# Fitting a minibinder to enhancer of rudimentary homolog

A binder for this site on enhancer of rudimentary homolog, from Sporadotrichida, must solve a problem of mixed chemistry. The target's strands expose nonpolar side chains among charged and polar groups. Covering the former releases water favorably, but burying the latter is costly unless they find new hydrogen-bond partners.

Target sequence: MNSSVQDRKIAAESNKGHTILLLQFTPDDNSRTFLDYDDIYKCVDGLCQLYEQKLKVSNPGQNEVQYDVNALFQYLDSLKDLGCLVYNANIKGYEPKSREWIKGQIYNSLKGQATQ

Starting binder, 76 residues: QNLAGLKEILANLGDKGGAWWDTVPASEAEEVIEELEEIIEEVVEESDVEAVLLPAYNPETNQVLLVVFLRKRPHQ

In silico complex, binder last:
Amino acid sequence: MNSSVQDRKIAAESNKGHTILLLQFTPDDNSRTFLDYDDIYKCVDGLCQLYEQKLKVSNPGQNEVQYDVNALFQYLDSLKDLGCLVYNANIKGYEPKSREWIKGQIYNSLKGQATQ
Amino acid sequence: QNLAGLKEILANLGDKGGAWWDTVPASEAEEVIEELEEIIEEVVEESDVEAVLLPAYNPETNQVLLVVFLRKRPHQ
């Protein structure tokens, strides 16, 4: 059962945090909204999909979009505010995470994909 | 603490919902939470809005991020 214990610990670390993304698209406070995800990995995927939809609107007729991580980060930097709340079962509460923390999670996710 | 911003968001709340947030020192959080709960109670009674307050503590800064999630009630 050694792999089962490790699998539960990895899942707890990777799947623990119900993640609430906080977004403000413009300087207008009325542009503030939120999206929730099962974990940070789903949240990262959701952010990538948000940017991909923006690209598709800007480039109609393209079914597939390509971008590098710098372009994505420039898009995220263009948001008036960006952060998230990540649930931590150890403290039974949500921890706030910054835009830069989110960028780190995205980078690690994309880097992991490239090494596959 | 700028509670006027929360009331402005509520006045312009669209069908998609919205959110208000602000960061306060941990020493002030309980008092601000009580004020927000009173505002939320008034709003929920006076309008078709659901509102949820979620505090999130940051131990690195000893601050609390206070988030109020807002959405219009579904028609029932």

In the starting complex, binder Trp21 lies against target Leu22, Leu23, Arg32 and Asp81. It hydrogen-bonds to Asp81 and, through its backbone, to Arg32. The binder's second and third strands cover target Ile20, Leu22, Phe34, Tyr94 and Pro96, while its first helix reaches target Asn30.

Every structure and every effect on binding described here is computed, not measured. Substitutions always refer to the binder, and each variant is built from and compared with the current lead, initially the starting design.

## 1. A4S, V52L and N62D

Binder Ala4 lies in a loop, Val52 in the second strand and Asn62 in the third, none in steady contact with the target. The combination is predicted to be helpful and becomes the current lead.

The new side chains make no lasting contact either, but binder Leu13 replaces Asn12 against target Asn30. A small adjustment of the first helix may contribute, though no single substitution can be credited.

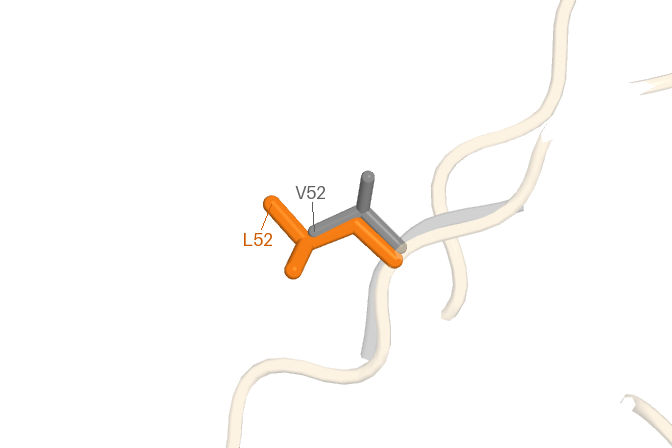
V52L, with no target residue near enough to draw; close-ups show old side chains in gray, new ones in orange and target residues in blue. Throughout, dashed lines are the polar contacts of just the one model drawn; a bond that most other predictions lack is treated as absent in the text.

## 2. L13A, W20R, A56L and Y57D

Binder Leu13 rests on target Asn30, and Ala56 on target Pro96. Binder Trp20 grazes target Arg32, while Tyr57 brushes target Tyr94 and Pro96. Replacing all four is predicted to be very harmful.

No reliable binding arrangement emerges. Possible causes include a positive charge beside target Arg32 and the loss of two aromatic side chains from the binder's strands.

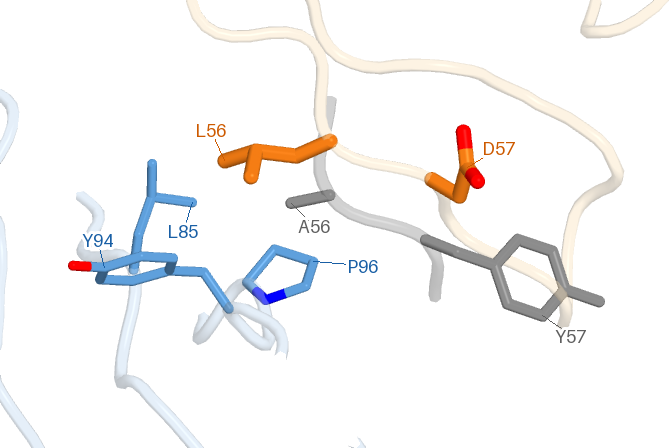
A56L and Y57D with target Leu85, Tyr94 and Pro96.

## 3. I9T and E38R

Binder Ile9, in the first helix, lightly touches target Asp29; Glu38, in the second, has no steady partner. This pair is predicted to be harmful, so the current lead stays.

Neither new residue holds a contact. Losing so faint a touch explains little, and the charge reversal at position 38 could equally be responsible.

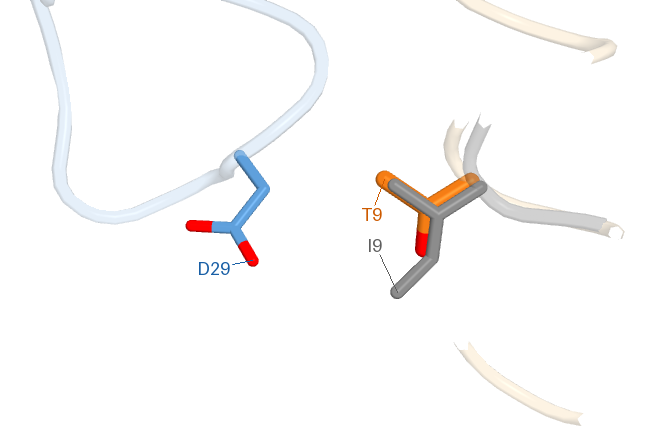
I9T with target Asp29.

## 4. L13Y, K16T and G18E

Binder Leu13 lies against target Asn30, which Lys16 just reaches. Gly18, in the first strand, skims target Arg32, Thr33 and Phe34. The predicted effect is strongly harmful.

Yet contacts appear: binder Tyr13 hydrogen-bonds to the backbone of target Asp29, and Thr16 settles against target Asn30. Binder Glu18 pairs backbones with target Arg32 and leans on Phe34. Placing a carboxylate against a nonpolar ring may cost more than these bonds repay.

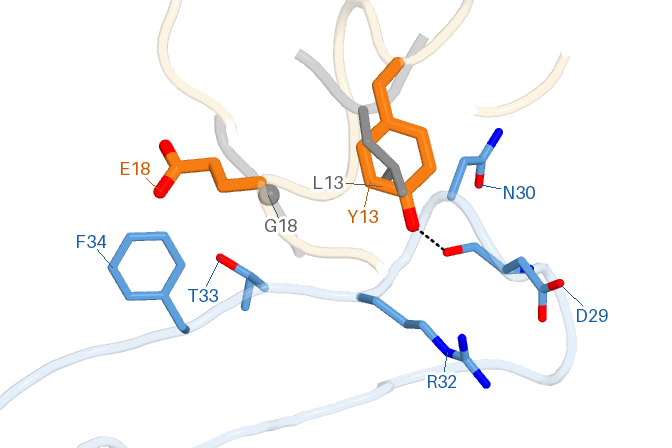
G18E and L13Y with target Asp29, Asn30, Arg32, Thr33 and Phe34.

## 5. L13F, Y57E and L65I

Binder Leu13 meets target Asn30, Tyr57 grazes target Tyr94 and Pro96, and third-strand Leu65 covers Pro96. Together, the substitutions are predicted to be very harmful.

Binder Glu57 and Ile65 keep their predecessors' contacts, but Phe13 has no steady partner. The helix may have lost a useful support, although exchanging an aromatic ring for a charge at position 57 could also matter.

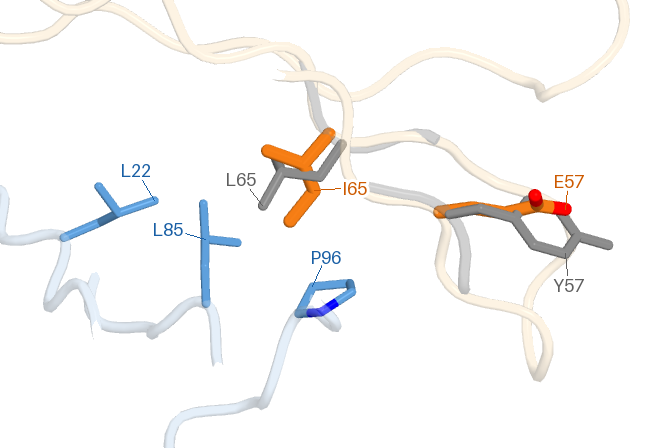
L65I and Y57E with target Leu22, Leu85 and Pro96.

## 6. I9T, D22V, E41R and Q63E

Of these binder residues, only Ile9 reaches the target, brushing Asp29. Asp22 sits in the first strand, Glu41 in the second helix and Gln63 in the third strand. The set is predicted to be helpful, and all four substitutions enter the current lead.

Binder Thr9 lightly touches target Asp29 and Asn30; the others still lack steady contacts. Valine suits strands better than aspartate and may stabilize the binder. Since I9T also appears in variant 3, its presence alone does not decide the outcome.

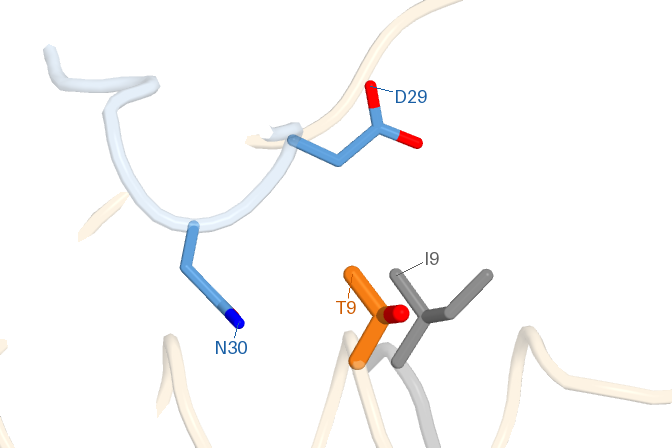
I9T with target Asp29 and Asn30.

## 7. Y57A and F69W

Binder Tyr57 just reaches target Pro96, while Phe69, in the third strand, covers target Ile20 and Phe34. The prediction marks this pair as severely harmful.

The variant has no dependable placement on the target. Tryptophan may fit the nonpolar patch less well than phenylalanine, or removing the ring of Tyr57 may weaken the binder's sheet.

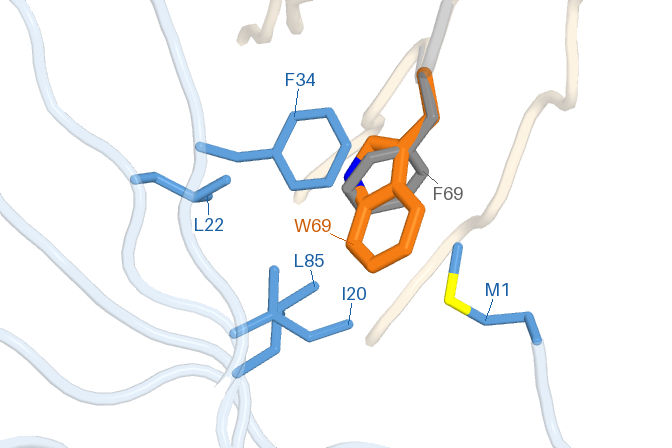
F69W, overlaid on the current lead's pose, with target Met1, Ile20, Leu22, Phe34 and Leu85.

## 8. G5N and T9A

Binder Gly5 is a loop residue without steady target contact, and Thr9 grazes target Asp29 and Asn30. These modest changes are predicted to be very harmful.

Neither replacement engages the target, and the faint contacts lost hardly explain so large an effect. Glycine permits unusual backbone angles, so its removal might alter the loop before the helix.

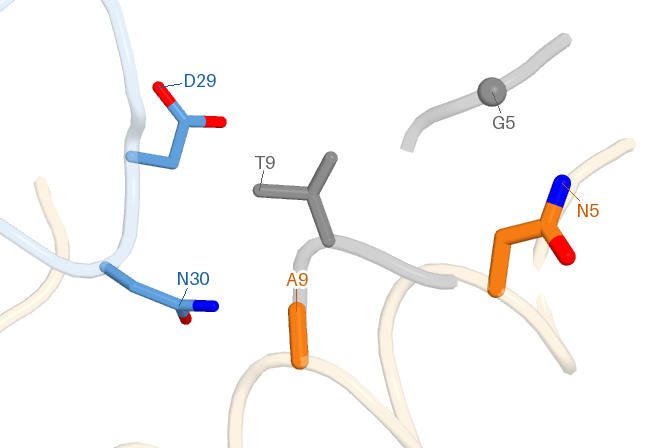
T9A and G5N with target Asp29 and Asn30.

## 9. G17A, L52P and A56Y

Binder Gly17, in a loop, skims target Thr33. In the second strand, Leu52 has no steady partner and Ala56 sits on target Pro96. A strongly harmful effect is predicted.

Binder Ala17 reaches target Phe34, and Tyr56 spreads over target Leu85, Tyr94 and Pro96. However, binder Leu13, Leu54 and Val67 lose their respective contacts with target Asn30, Tyr94 and Leu22. Tyrosine may prop the surfaces apart, or proline, lacking a backbone NH, may distort the strand.

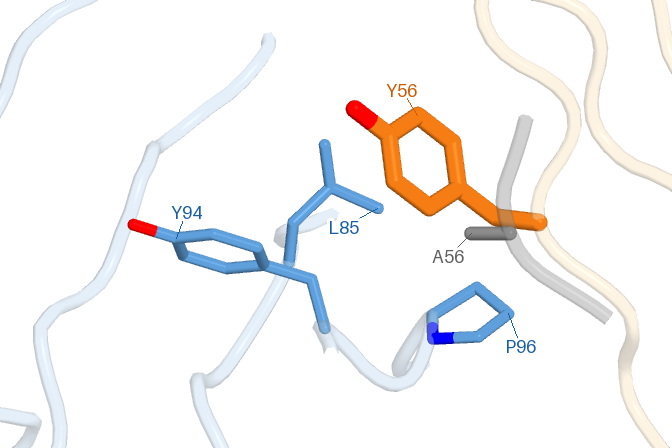
A56Y with target Leu85, Tyr94 and Pro96.

## 10. A56R, L65I and F69Y

Binder Ala56 and Leu65 share target Pro96, and Phe69 lies over target Ile20 and Phe34. Changing them together is predicted to be highly harmful.

No convincing complex forms in the model. Arginine brings a charge and tyrosine a hydroxyl to largely nonpolar surfaces, where either might be buried without a partner.

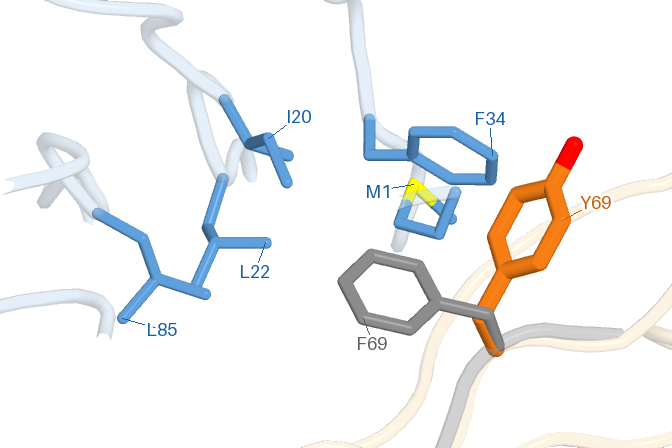
F69Y, overlaid on the current lead's pose, with target Met1, Ile20, Leu22, Phe34 and Leu85.

## 11. W21T and N58M

Binder Trp21 contacts target Leu22, Leu23, Arg32 and Asp81, hydrogen-bonding to the last two. Binder Asn58, in the second strand, rests on target Pro96. This variant is predicted to be very harmful.

Its position on the target becomes uncertain. Threonine cannot reproduce tryptophan's broad surface and is unlikely to reach target Asp81, making W21T the likelier cause, although N58M is not tested separately.

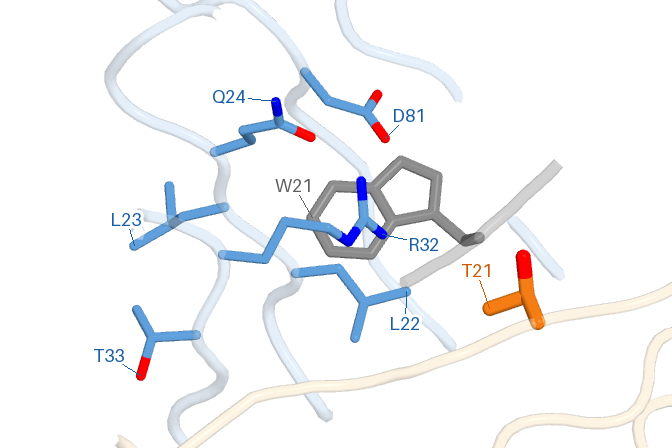
W21T with target Leu22, Leu23, Gln24, Arg32, Thr33 and Asp81.

## 12. A56S, Y57M and V67I

Binder Ala56 lies on target Pro96, which Tyr57 brushes, and third-strand Val67 meets target Leu22. The predicted result is severely harmful.

No trustworthy pose remains to inspect. Serine is small, so bulk at position 56 cannot explain every such result. Its polarity, the lost aromatic ring or isoleucine's extra carbon could each disturb the fit.

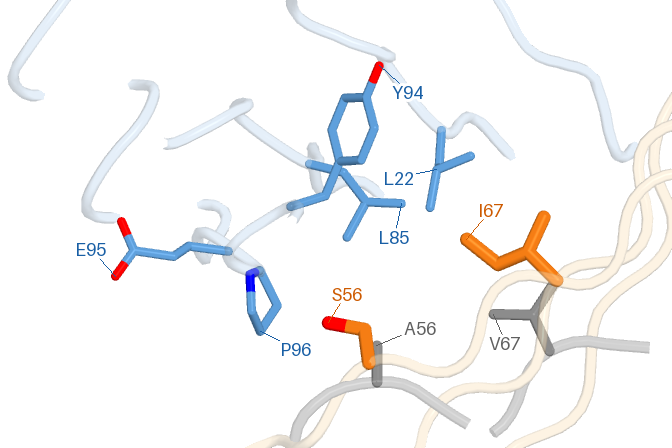
A56S and V67I with target Leu22, Leu85, Tyr94, Glu95 and Pro96.

## 13. W20Q and L54N

In the current lead, binder Trp20 lies against target Arg32, and second-strand Leu54 against target Tyr94. Exchanging both for amides is predicted to be very harmful.

The binder shifts. Its Gln20 contacts target Asp29 and Arg32, hydrogen-bonding to the former's backbone and to the latter. Binder Asn54 only grazes target Leu85 and Tyr94, and Leu13 leaves target Asn30. The new polar bonds apparently fail to offset the lost packing.

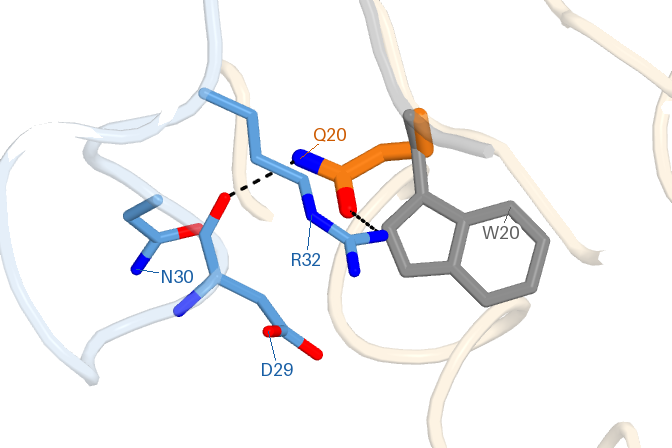
W20Q with target Asp29, Asn30 and Arg32.

## 14. L3F and D15Q

Neither binder Leu3, in the opening loop, nor Asp15, in the first helix, steadily touches the target. The pair is predicted to be helpful and is carried forward into the current lead.

Both replacements also lack lasting contacts, so the interface offers no explanation. Glutamine favors helices more than aspartate does, which might steady this part of the binder.

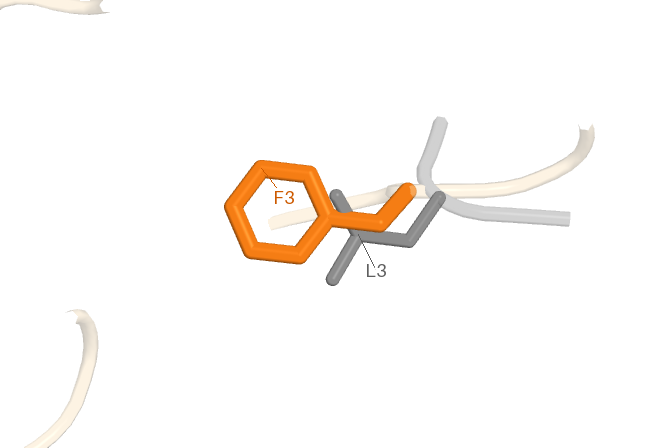
L3F, with no target residue near enough to draw.

## 15. L13A, A56E and F69T

Binder Leu13 contacts target Asn30, Ala56 meets target Pro96, and Phe69 covers target Ile20 and Phe34. Their joint replacement is predicted to be strongly harmful.

The model cannot place this variant with confidence. Two side chains shrink and a charge arrives beside target Pro96, plausibly weakening separate parts of the interface at once.

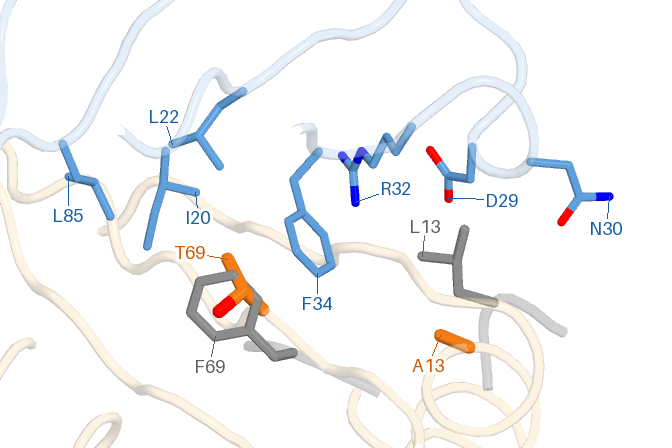
F69T and L13A with target Ile20, Leu22, Asp29, Asn30, Arg32, Phe34 and Leu85.

## 16. A19W, W20H, Y57F and F69L

In the binder's first strand, Ala19 touches target Phe34 and Trp20 rests on target Arg32. Binder Tyr57 skims target Tyr94 and Pro96, while Phe69 covers target Ile20 and Phe34. The combination is predicted to be very harmful.

The pose moves. Binder Trp19 lies against target Leu22, Leu23, Gln24, Arg32, Thr33 and Asp81, with hydrogen bonds to Arg32 and the backbones of Leu23 and Thr33. Binder His20 only brushes target Arg32, Phe57 pairs backbones with target Tyr94, and Leu69 keeps its predecessor's partners.

Despite some gains elsewhere, binder Trp21 loses target Leu23, and Leu13 and Lys16 release target Asn30. The added tryptophan probably competes for the surface that Trp21 occupies.

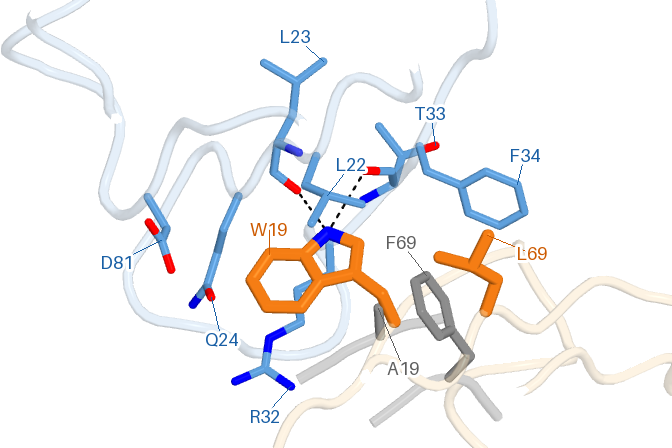
A19W and F69L with target Leu22, Leu23, Gln24, Arg32, Thr33, Phe34 and Asp81.

## What the predictions favor at this site

Variant 14 is the best design overall, with a confidently modelled interface and a large predicted improvement over the start. It carries L3F, A4S, I9T, D15Q, D22V, E41R, V52L, N62D and Q63E.

Final binder: QNFSGLKETLANLGQKGGAWWVTVPASEAEEVIEELEEIIREVVEESDVEALLLPAYNPETDEVLLVVFLRKRPHQ

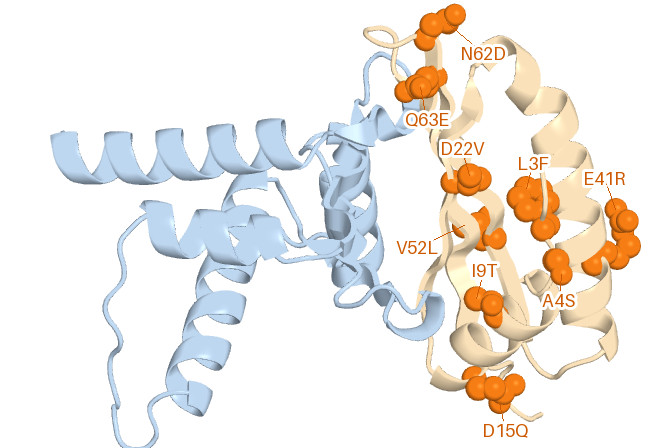
The final complex, with the target in pale blue, the binder in pale orange and side chains that differ from the start as orange spheres.

The predicted gains come from substitutions outside the main contacts. Because every variant combines changes, individual preferences remain inferences.

The predictions favor tryptophan at binder position 21, combining broad packing on target Leu22 and Leu23 with hydrogen bonds to Arg32 and Asp81. Beside it, they favor aromatic Trp20 against target Arg32 and small Ala19 against target Phe34. In the binder's first helix, Leu13 rests on target Asn30 while Lys16 hydrogen-bonds to that residue's backbone.

The rest of the site appears to want closely fitted, mostly nonpolar side chains: binder Phe69 on target Ile20 and Phe34, Val67 on target Leu22, and Leu54 on target Tyr94. Binder Ala56, Asn58 and Leu65 surround target Pro96, with Tyr57 worth retaining alongside them.

The predictions discourage extra bulk or polarity at binder position 56, reshaping Phe69, proline within a strand, and trading established packing for new hydrogen bonds.